A minibinder against a BadM/Rrf2 family transcriptional regulator

The surface this binder covers on its target, a BadM/Rrf2 family transcriptional regulator from Alphaproteobacteria, takes in the N-terminal helix, a long helix near the C-terminus, the loop preceding that helix and the tail beyond it. All structures and binding effects here are computed estimates that experiments would have to confirm.

Target sequence: MKRNSRLSLALHTLGHMAGAPDKLRTSADIADHAGTNPVVVRRVLGRLREAGLLISEKGHAGGWRLARAPQSITLADVYLALDESLVASVESDDVPSCSVEHALHRRVSSVMKDIEQSLIERLGETTISEVRGLPS

Starting binder, 75 residues: MSELAKRLLSLIDLLFAPIDKGNASENLYDLADFLIGVAVYNSKGDPEFEKRAKEREEEFKKKEEERKKKKEKEQ

A model of the two together, with the target as the first chain:
Amino acid sequence: MKRNSRLSLALHTLGHMAGAPDKLRTSADIADHAGTNPVVVRRVLGRLREAGLLISEKGHAGGWRLARAPQSITLADVYLALDESLVASVESDDVPSCSVEHALHRRVSSVMKDIEQSLIERLGETTISEVRGLPS
Amino acid sequence: MSELAKRLLSLIDLLFAPIDKGNASENLYDLADFLIGVAVYNSKGDPEFEKRAKEREEEFKKKEEERKKKKEKEQ
């Protein structure tokens, strides 16, 4: 059983947290539910904390919880916090010298960026509150 | 079907397009898997939504099988 993507871990974790937003959860508990280890959990959730989506509390009774109401956190917020692409880029520094080929290359790259932007906008329409309660 | 149901199904379909064109990253596959799971889970008690969510789940399994075959040939 593998959950290898940082995005998948983040989405499942935040979706689960949305069901009990005030409860602190340790990295170990999150790792057990996700089938991974606490080092991976801390690395991923640290990125979410830096983006203002999570708060961590240190110490014996410490853990992670949502920094904002689940209704205010979108799937796009999670994606952007991790800074990972969904669509492969066709950009290249090795652009042909021909102006026609250069213009076509730029148009293809623009289309791919537009596709990813459309995905981000659509992800921004759904909150983690709306996806809460997933089995885990 | 609810507005959430329609939005989830539409988003899944949008994710399938880059997969079909060969432009999808591993993150896009994981996102599609996540959203399909959300749709299936939230479809309980709504037969129309359940049918449509299960259709996407089955189609996604085919895309994953095609992806695995492609990776095996490249290795």

The binder meets this surface with its first two helices and their connecting loop. Replacements are always in the binder, and each variant is built on and compared with the parent sequence, the best design so far.

The Leu4→Tyr + Phe34→Met variant is scored against the starting binder, and its predicted binding is worse. Tyr4 adds a hydrogen bond to the backbone of target Glu130. Met34, in the second helix, still touches target Leu11 and His12 but loses Leu134, perhaps because a flexible chain covers less of this patch than a ring.

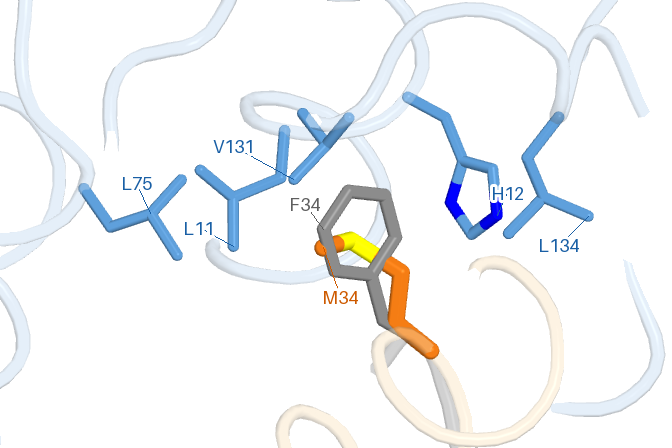
Phe34→Met near target Leu11, His12 and Leu134, with the old side chain gray, the new one orange and target residues blue. Throughout, dashed lines are the polar contacts of just the one model drawn; the text counts only contacts that most of the models share.

Predicted binding after Leu31→Pro + Phe34→Glu: sharply reduced. No reliable complex emerges. Leu31 normally lies against target Leu86 and Leu123. Proline probably disrupts the second helix here, while glutamate brings charge to a largely nonpolar patch.

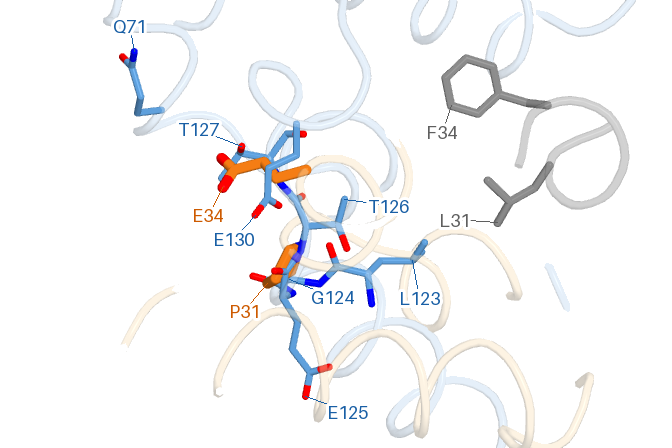
Leu31→Pro + Phe34→Glu laid onto the parent's pose, with target Leu123, Glu125 and Glu130.

With Pro18→Leu + Asn23→Glu + Ala24→Leu, the binder's modelled hold loosens. Leu18 trades target Val87 for Ile115, and Leu24 only grazes the surface. Glu23 loses the backbone hydrogen bond to target Ala88, and binder Ser25 loses its backbone pairing with target Leu86, suggesting that the two loops fit less closely.

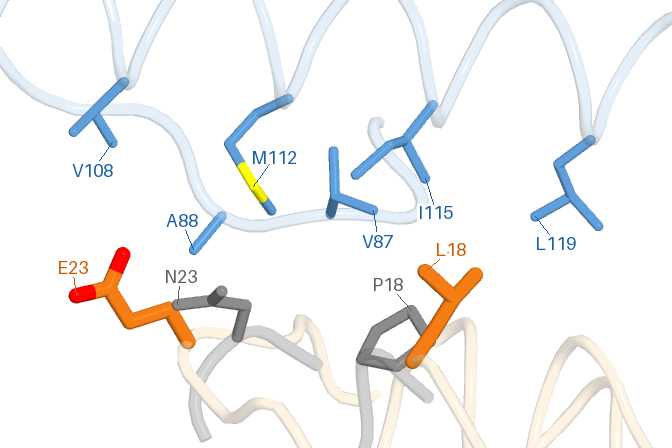
Pro18→Leu + Asn23→Glu near target Val87, Ala88, Met112 and Ile115.

The Leu28→His + Leu31→Phe + Val38→Ile variant is predicted to bind worse. His28 stays on target Leu86, Phe31 leaves it but reaches Leu7, Tyr79 and Leu119, and Ile38 loses target Leu134. The binder shifts and Ser25 loses its backbone pairing, so the extra bulk may prevent proper seating.

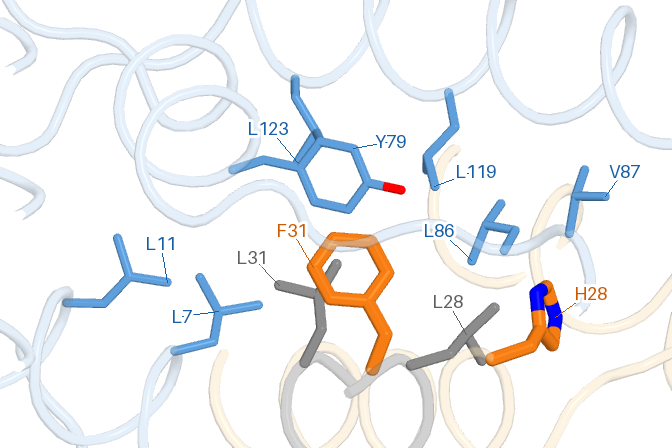
Leu28→His + Leu31→Phe among target Leu7, Tyr79, Leu86, Leu119 and Leu123.

Computed binding after Leu4→Glu + Asn27→Asp: reduced. Glu4 sits beside target Glu130. Asp27 exchanges a hydrogen bond to target Glu84 for one to Ser5, yet remains near Glu84. Repulsion between acids is plausible at both sites.

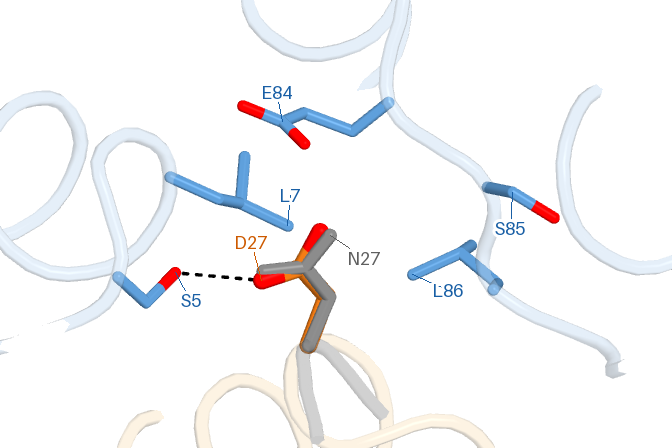
Asn27→Asp beside target Ser5 and Glu84.

With Arg7→Ile + Leu14→Gln + Asn27→Ser, the predicted hold loosens greatly, leaving no dependable pose. Isoleucine cannot reproduce Arg7's salt bridge to target Glu130, glutamine puts a polar group where Leu14 meets target Leu119, and serine shortens the side chain facing target Glu84.

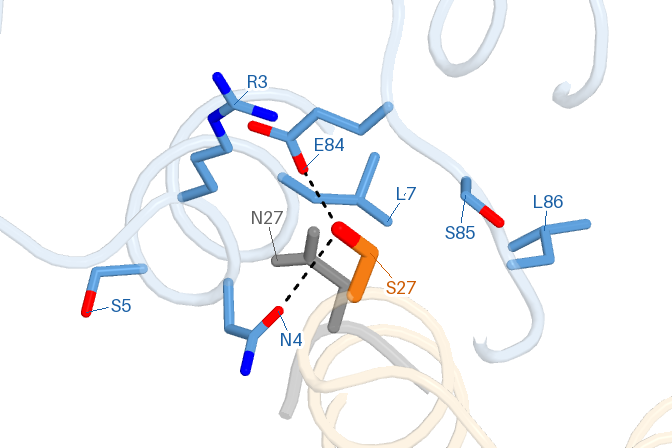
Asn27→Ser with target Ser5, Glu84 and Ser85.

The Lys21→Leu + Ser25→Thr + Lys62→Arg variant is predicted to bind better, and becomes the parent sequence. Leu21 gains a contact with target Met112. Thr25 keeps serine's hydrogen bonds to the backbone of target Ser85 and Leu86 and, with an extra methyl group, also touches Val87 and Ala88. Position 62 remains off the interface, so the added nonpolar contacts are the likelier explanation.

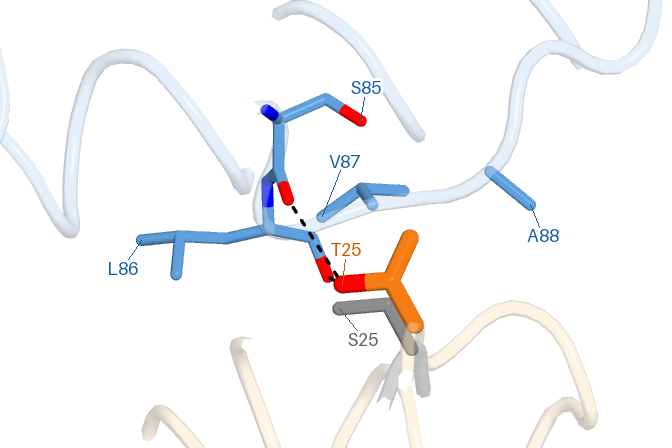
Ser25→Thr against target Ser85, Leu86, Val87 and Ala88.

Modelled binding after Arg7→His + Asn23→Ile: about unchanged, so the parent sequence stays. His7 gives up the salt bridge to target Glu130 but hydrogen bonds to Thr126. Ile23 adds target Val87 and preserves the bond to Ala88, which needs only backbone atoms. Gains and losses may cancel.

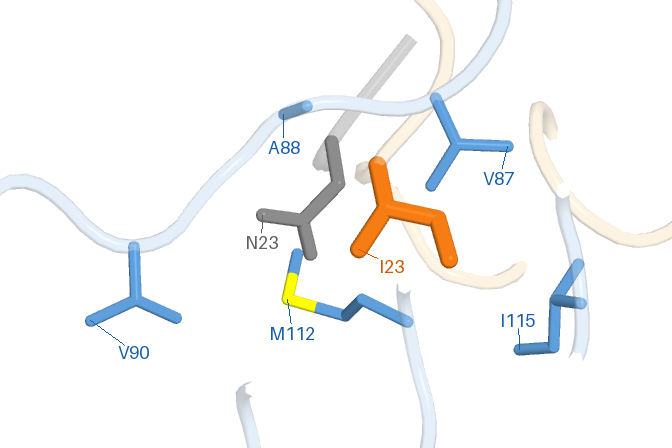
Asn23→Ile near target Val87, Ala88 and Met112.

With Leu14→Ala + Leu35→Phe, the computed hold loosens. Phe35 meets target Leu75 and Leu123 where leucine made little contact. Ala14 touches target Arg122 but loses Ser118 and Leu119, probably leaving a gap against the long helix.

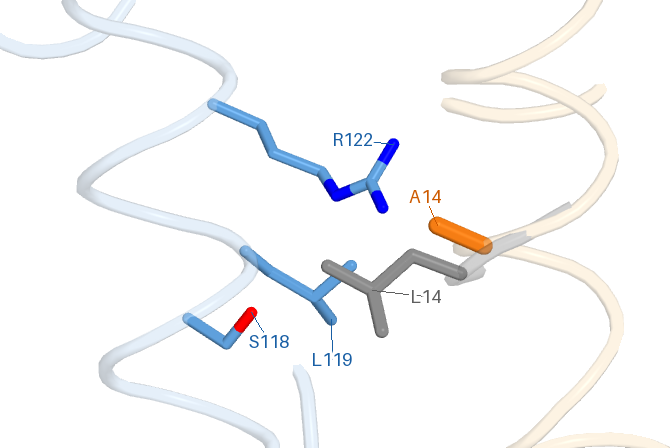
Leu14→Ala facing target Ser118, Leu119 and Arg122.

The Leu28→Ala + Asn42→Arg variant has better predicted binding, and both replacements carry forward. Ala28 still touches target Leu86 despite its size. Asn42 had no steady partner, whereas Arg42 hydrogen bonds to the backbone of target Glu130 and Arg132. Anchoring the tail may outweigh the nearby positive charge of Arg132.

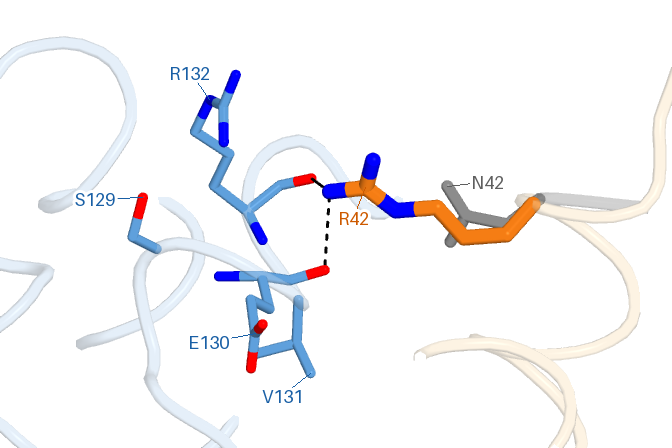
Asn42→Arg beside target Glu130 and Arg132.

Predicted binding after Leu14→His + Leu35→Arg: greatly reduced, with no trustworthy pose. Histidine replaces the leucine on target Ser118 and Leu119, and arginine introduces charge near target Leu75. Both seem poorly suited to neighboring leucines.

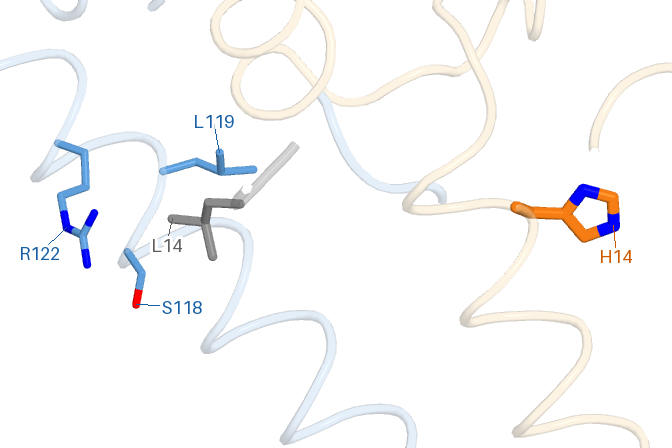
Leu14→His laid onto the parent's pose, with target Ser118, Leu119 and Arg122.

With Leu11→Lys + Ala28→Ile + Leu31→Ile, the modelled hold is far looser and no convincing complex forms. Binder Leu11 lies against target Arg122 and Leu123, where lysine risks repulsion and buried charge. The branched isoleucines may also fit badly around target Leu86.

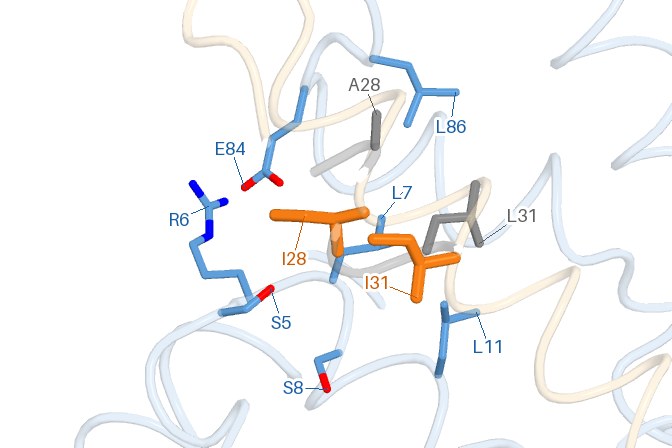
Ala28→Ile + Leu31→Ile laid onto the parent's pose, with target Leu7, Leu11 and Leu86.

The Phe34→Arg + Arg42→Asn variant is predicted to bind far worse, and cannot be placed reliably. It gives up Arg42's bonds to the tail and the ring covering target Leu11, His12, Val131 and Leu134. Earlier designs dock with Asn42, making the charge at 34 the stronger suspect.

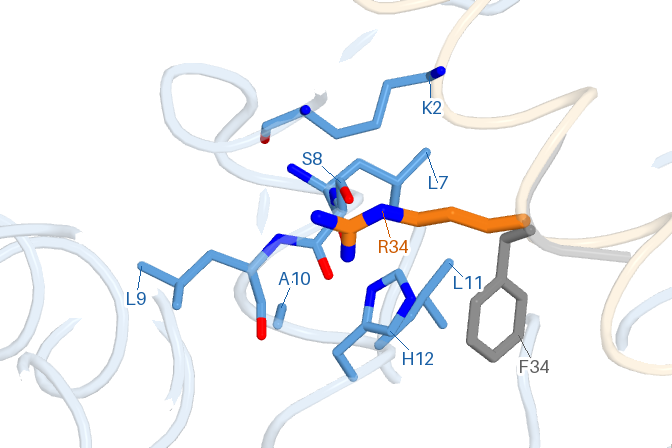
Phe34→Arg laid onto the parent's pose, with target Leu7, Leu11 and His12.

Computed binding after Pro18→Val + Asn27→Pro: improved, making this the parent sequence. Val18 keeps target Val87 but loses Ile115. Pro27 rests on target Glu84 without asparagine's hydrogen bonds, and binder Leu14 regains target Arg122. The contacts do not readily explain the gain. Proline may suit the start of the second helix better than a place late in the first.

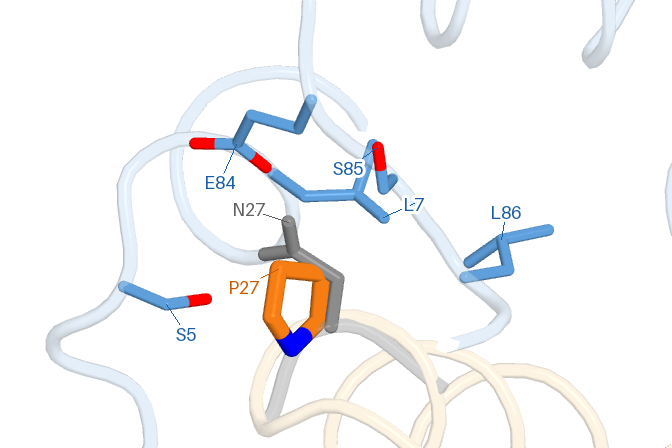
Asn27→Pro near target Glu84, Ser85 and Leu86.

With Asp33→Glu + Lys68→Ile, the predicted hold is essentially unchanged, and neither replacement is kept. The longer Glu33 forms a salt bridge with target Arg3, while binder Asp30 loses some contact with target Ser5. Position 68 has no steady partner. A salt bridge at the rim may add little because water competes for it.

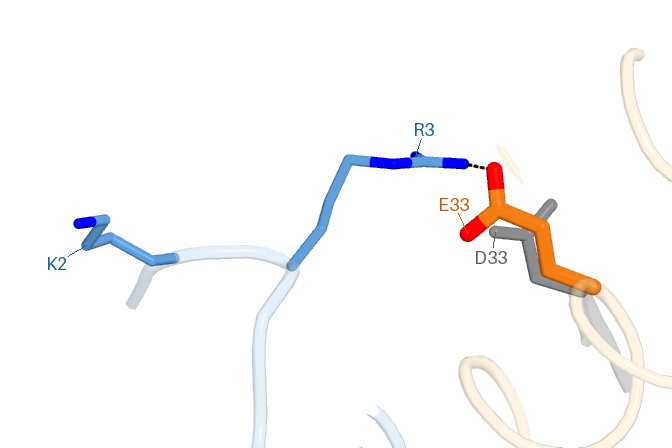
Asp33→Glu with target Lys2 and Arg3.

The Leu4→Val + Asn23→Ile + Gly37→Asp variant is judged equivalent in predicted binding, so the parent sequence stands. Val4 keeps target Glu130, Ile23 again adds target Val87, and Asp37 meets target Leu134. Binder residues 14, 18 and 25 each lose some contact, possibly offsetting these additions.

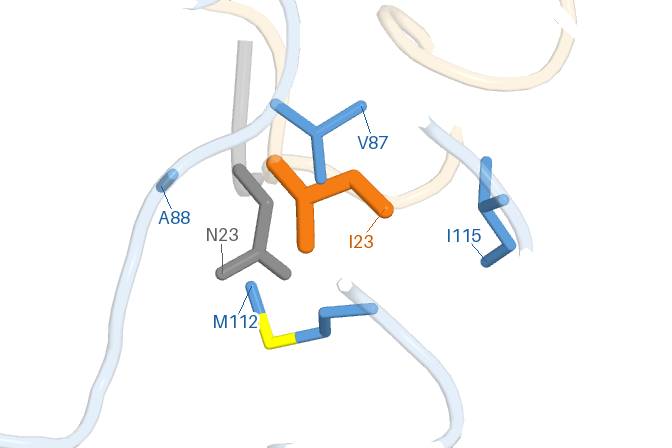
Asn23→Ile beside target Val87, Ala88, Met112 and Ile115.

Modelled binding after Pro27→Leu + Val38→Met + Tyr41→Trp: greatly reduced. Leu27 adds target Leu7, Tyr79 and Leu86, and Met38 keeps valine's partners. Trp41 lacks tyrosine's hydrogen bond to the backbone of target Gly133, and Arg42 loses its bond to target Arg132. Weaker tail anchoring or the loss of proline could outweigh the new packing.

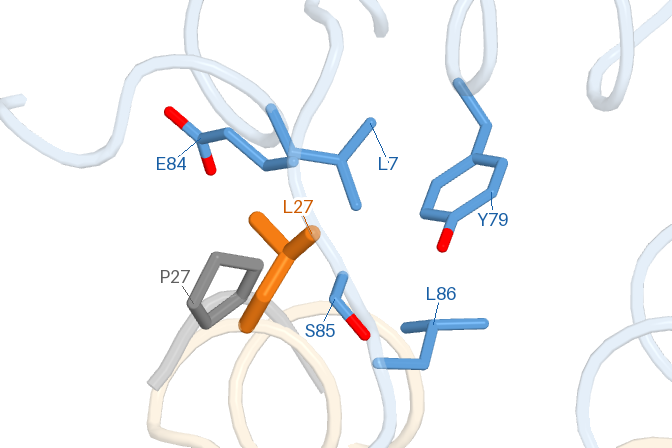
Pro27→Leu among target Leu7, Tyr79, Glu84 and Leu86.

With Leu11→Trp + Thr25→Trp + Pro27→Asn, the computed hold loosens drastically and no credible pose remains. Earlier designs accommodate Asn27, so the tryptophans are likelier causes. One may crowd target Arg122 and Leu123, and the other cannot supply threonine's hydroxyl to the target loop.

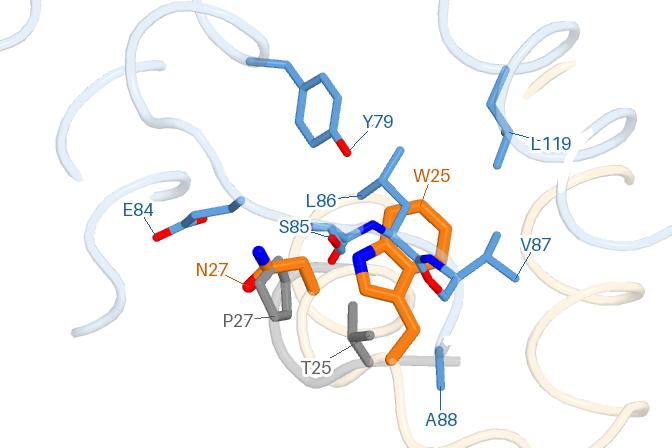
Thr25→Trp + Pro27→Asn laid onto the parent's pose, with target Glu84, Ser85, Leu86 and Val87.

The best design overall carries Pro18→Val + Lys21→Leu + Ser25→Thr + Asn27→Pro + Leu28→Ala + Asn42→Arg + Lys62→Arg. It has a confidently modelled interface and is predicted to bind far better than the start.

Final binder: MSELAKRLLSLIDLLFAVIDLGNATEPAYDLADFLIGVAVYRSKGDPEFEKRAKEREEEFKRKEEERKKKKEKEQ

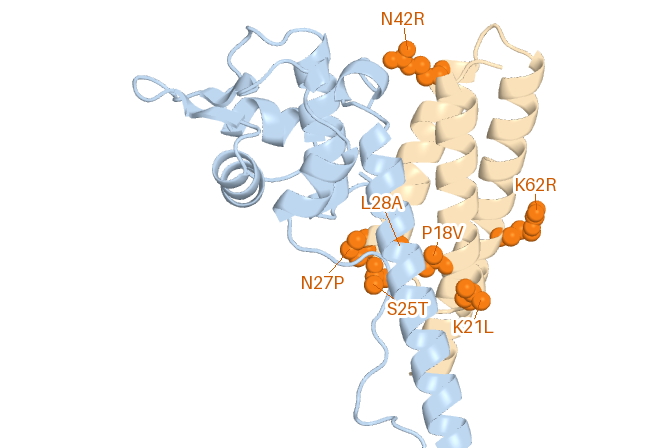
The final complex, with the target pale blue, the binder pale orange and side chains that differ from the start as orange spheres.

The predictions favor a nonpolar center, though replacements were made in groups and individual roles are inferred. Binder leucines 11, 14, 15 and 31 cover target Leu86, Leu119 and Leu123, while Phe34 and Val38 cover target Val131 and Leu134. Along the target loop from Glu84 to Ala88, they favor a small hydroxyl side chain at binder position 25, proline at 27, a compact residue at 28 and an intact backbone bond from 23, where asparagine or isoleucine serves. At the other end, binder Arg7 pairs with target Glu130, and the long hydrogen bond donors Tyr41 and Arg42 hold the tail's backbone.

The predictions disfavor charged or polar groups at binder positions 11, 14 and 34, acids facing target Glu84 and Glu130, proline in the middle of the second helix, and bulky rings at 11, 25 or 31. Extra contacts appear to be of little value when they come at the cost of hydrogen bonds to the target's backbone.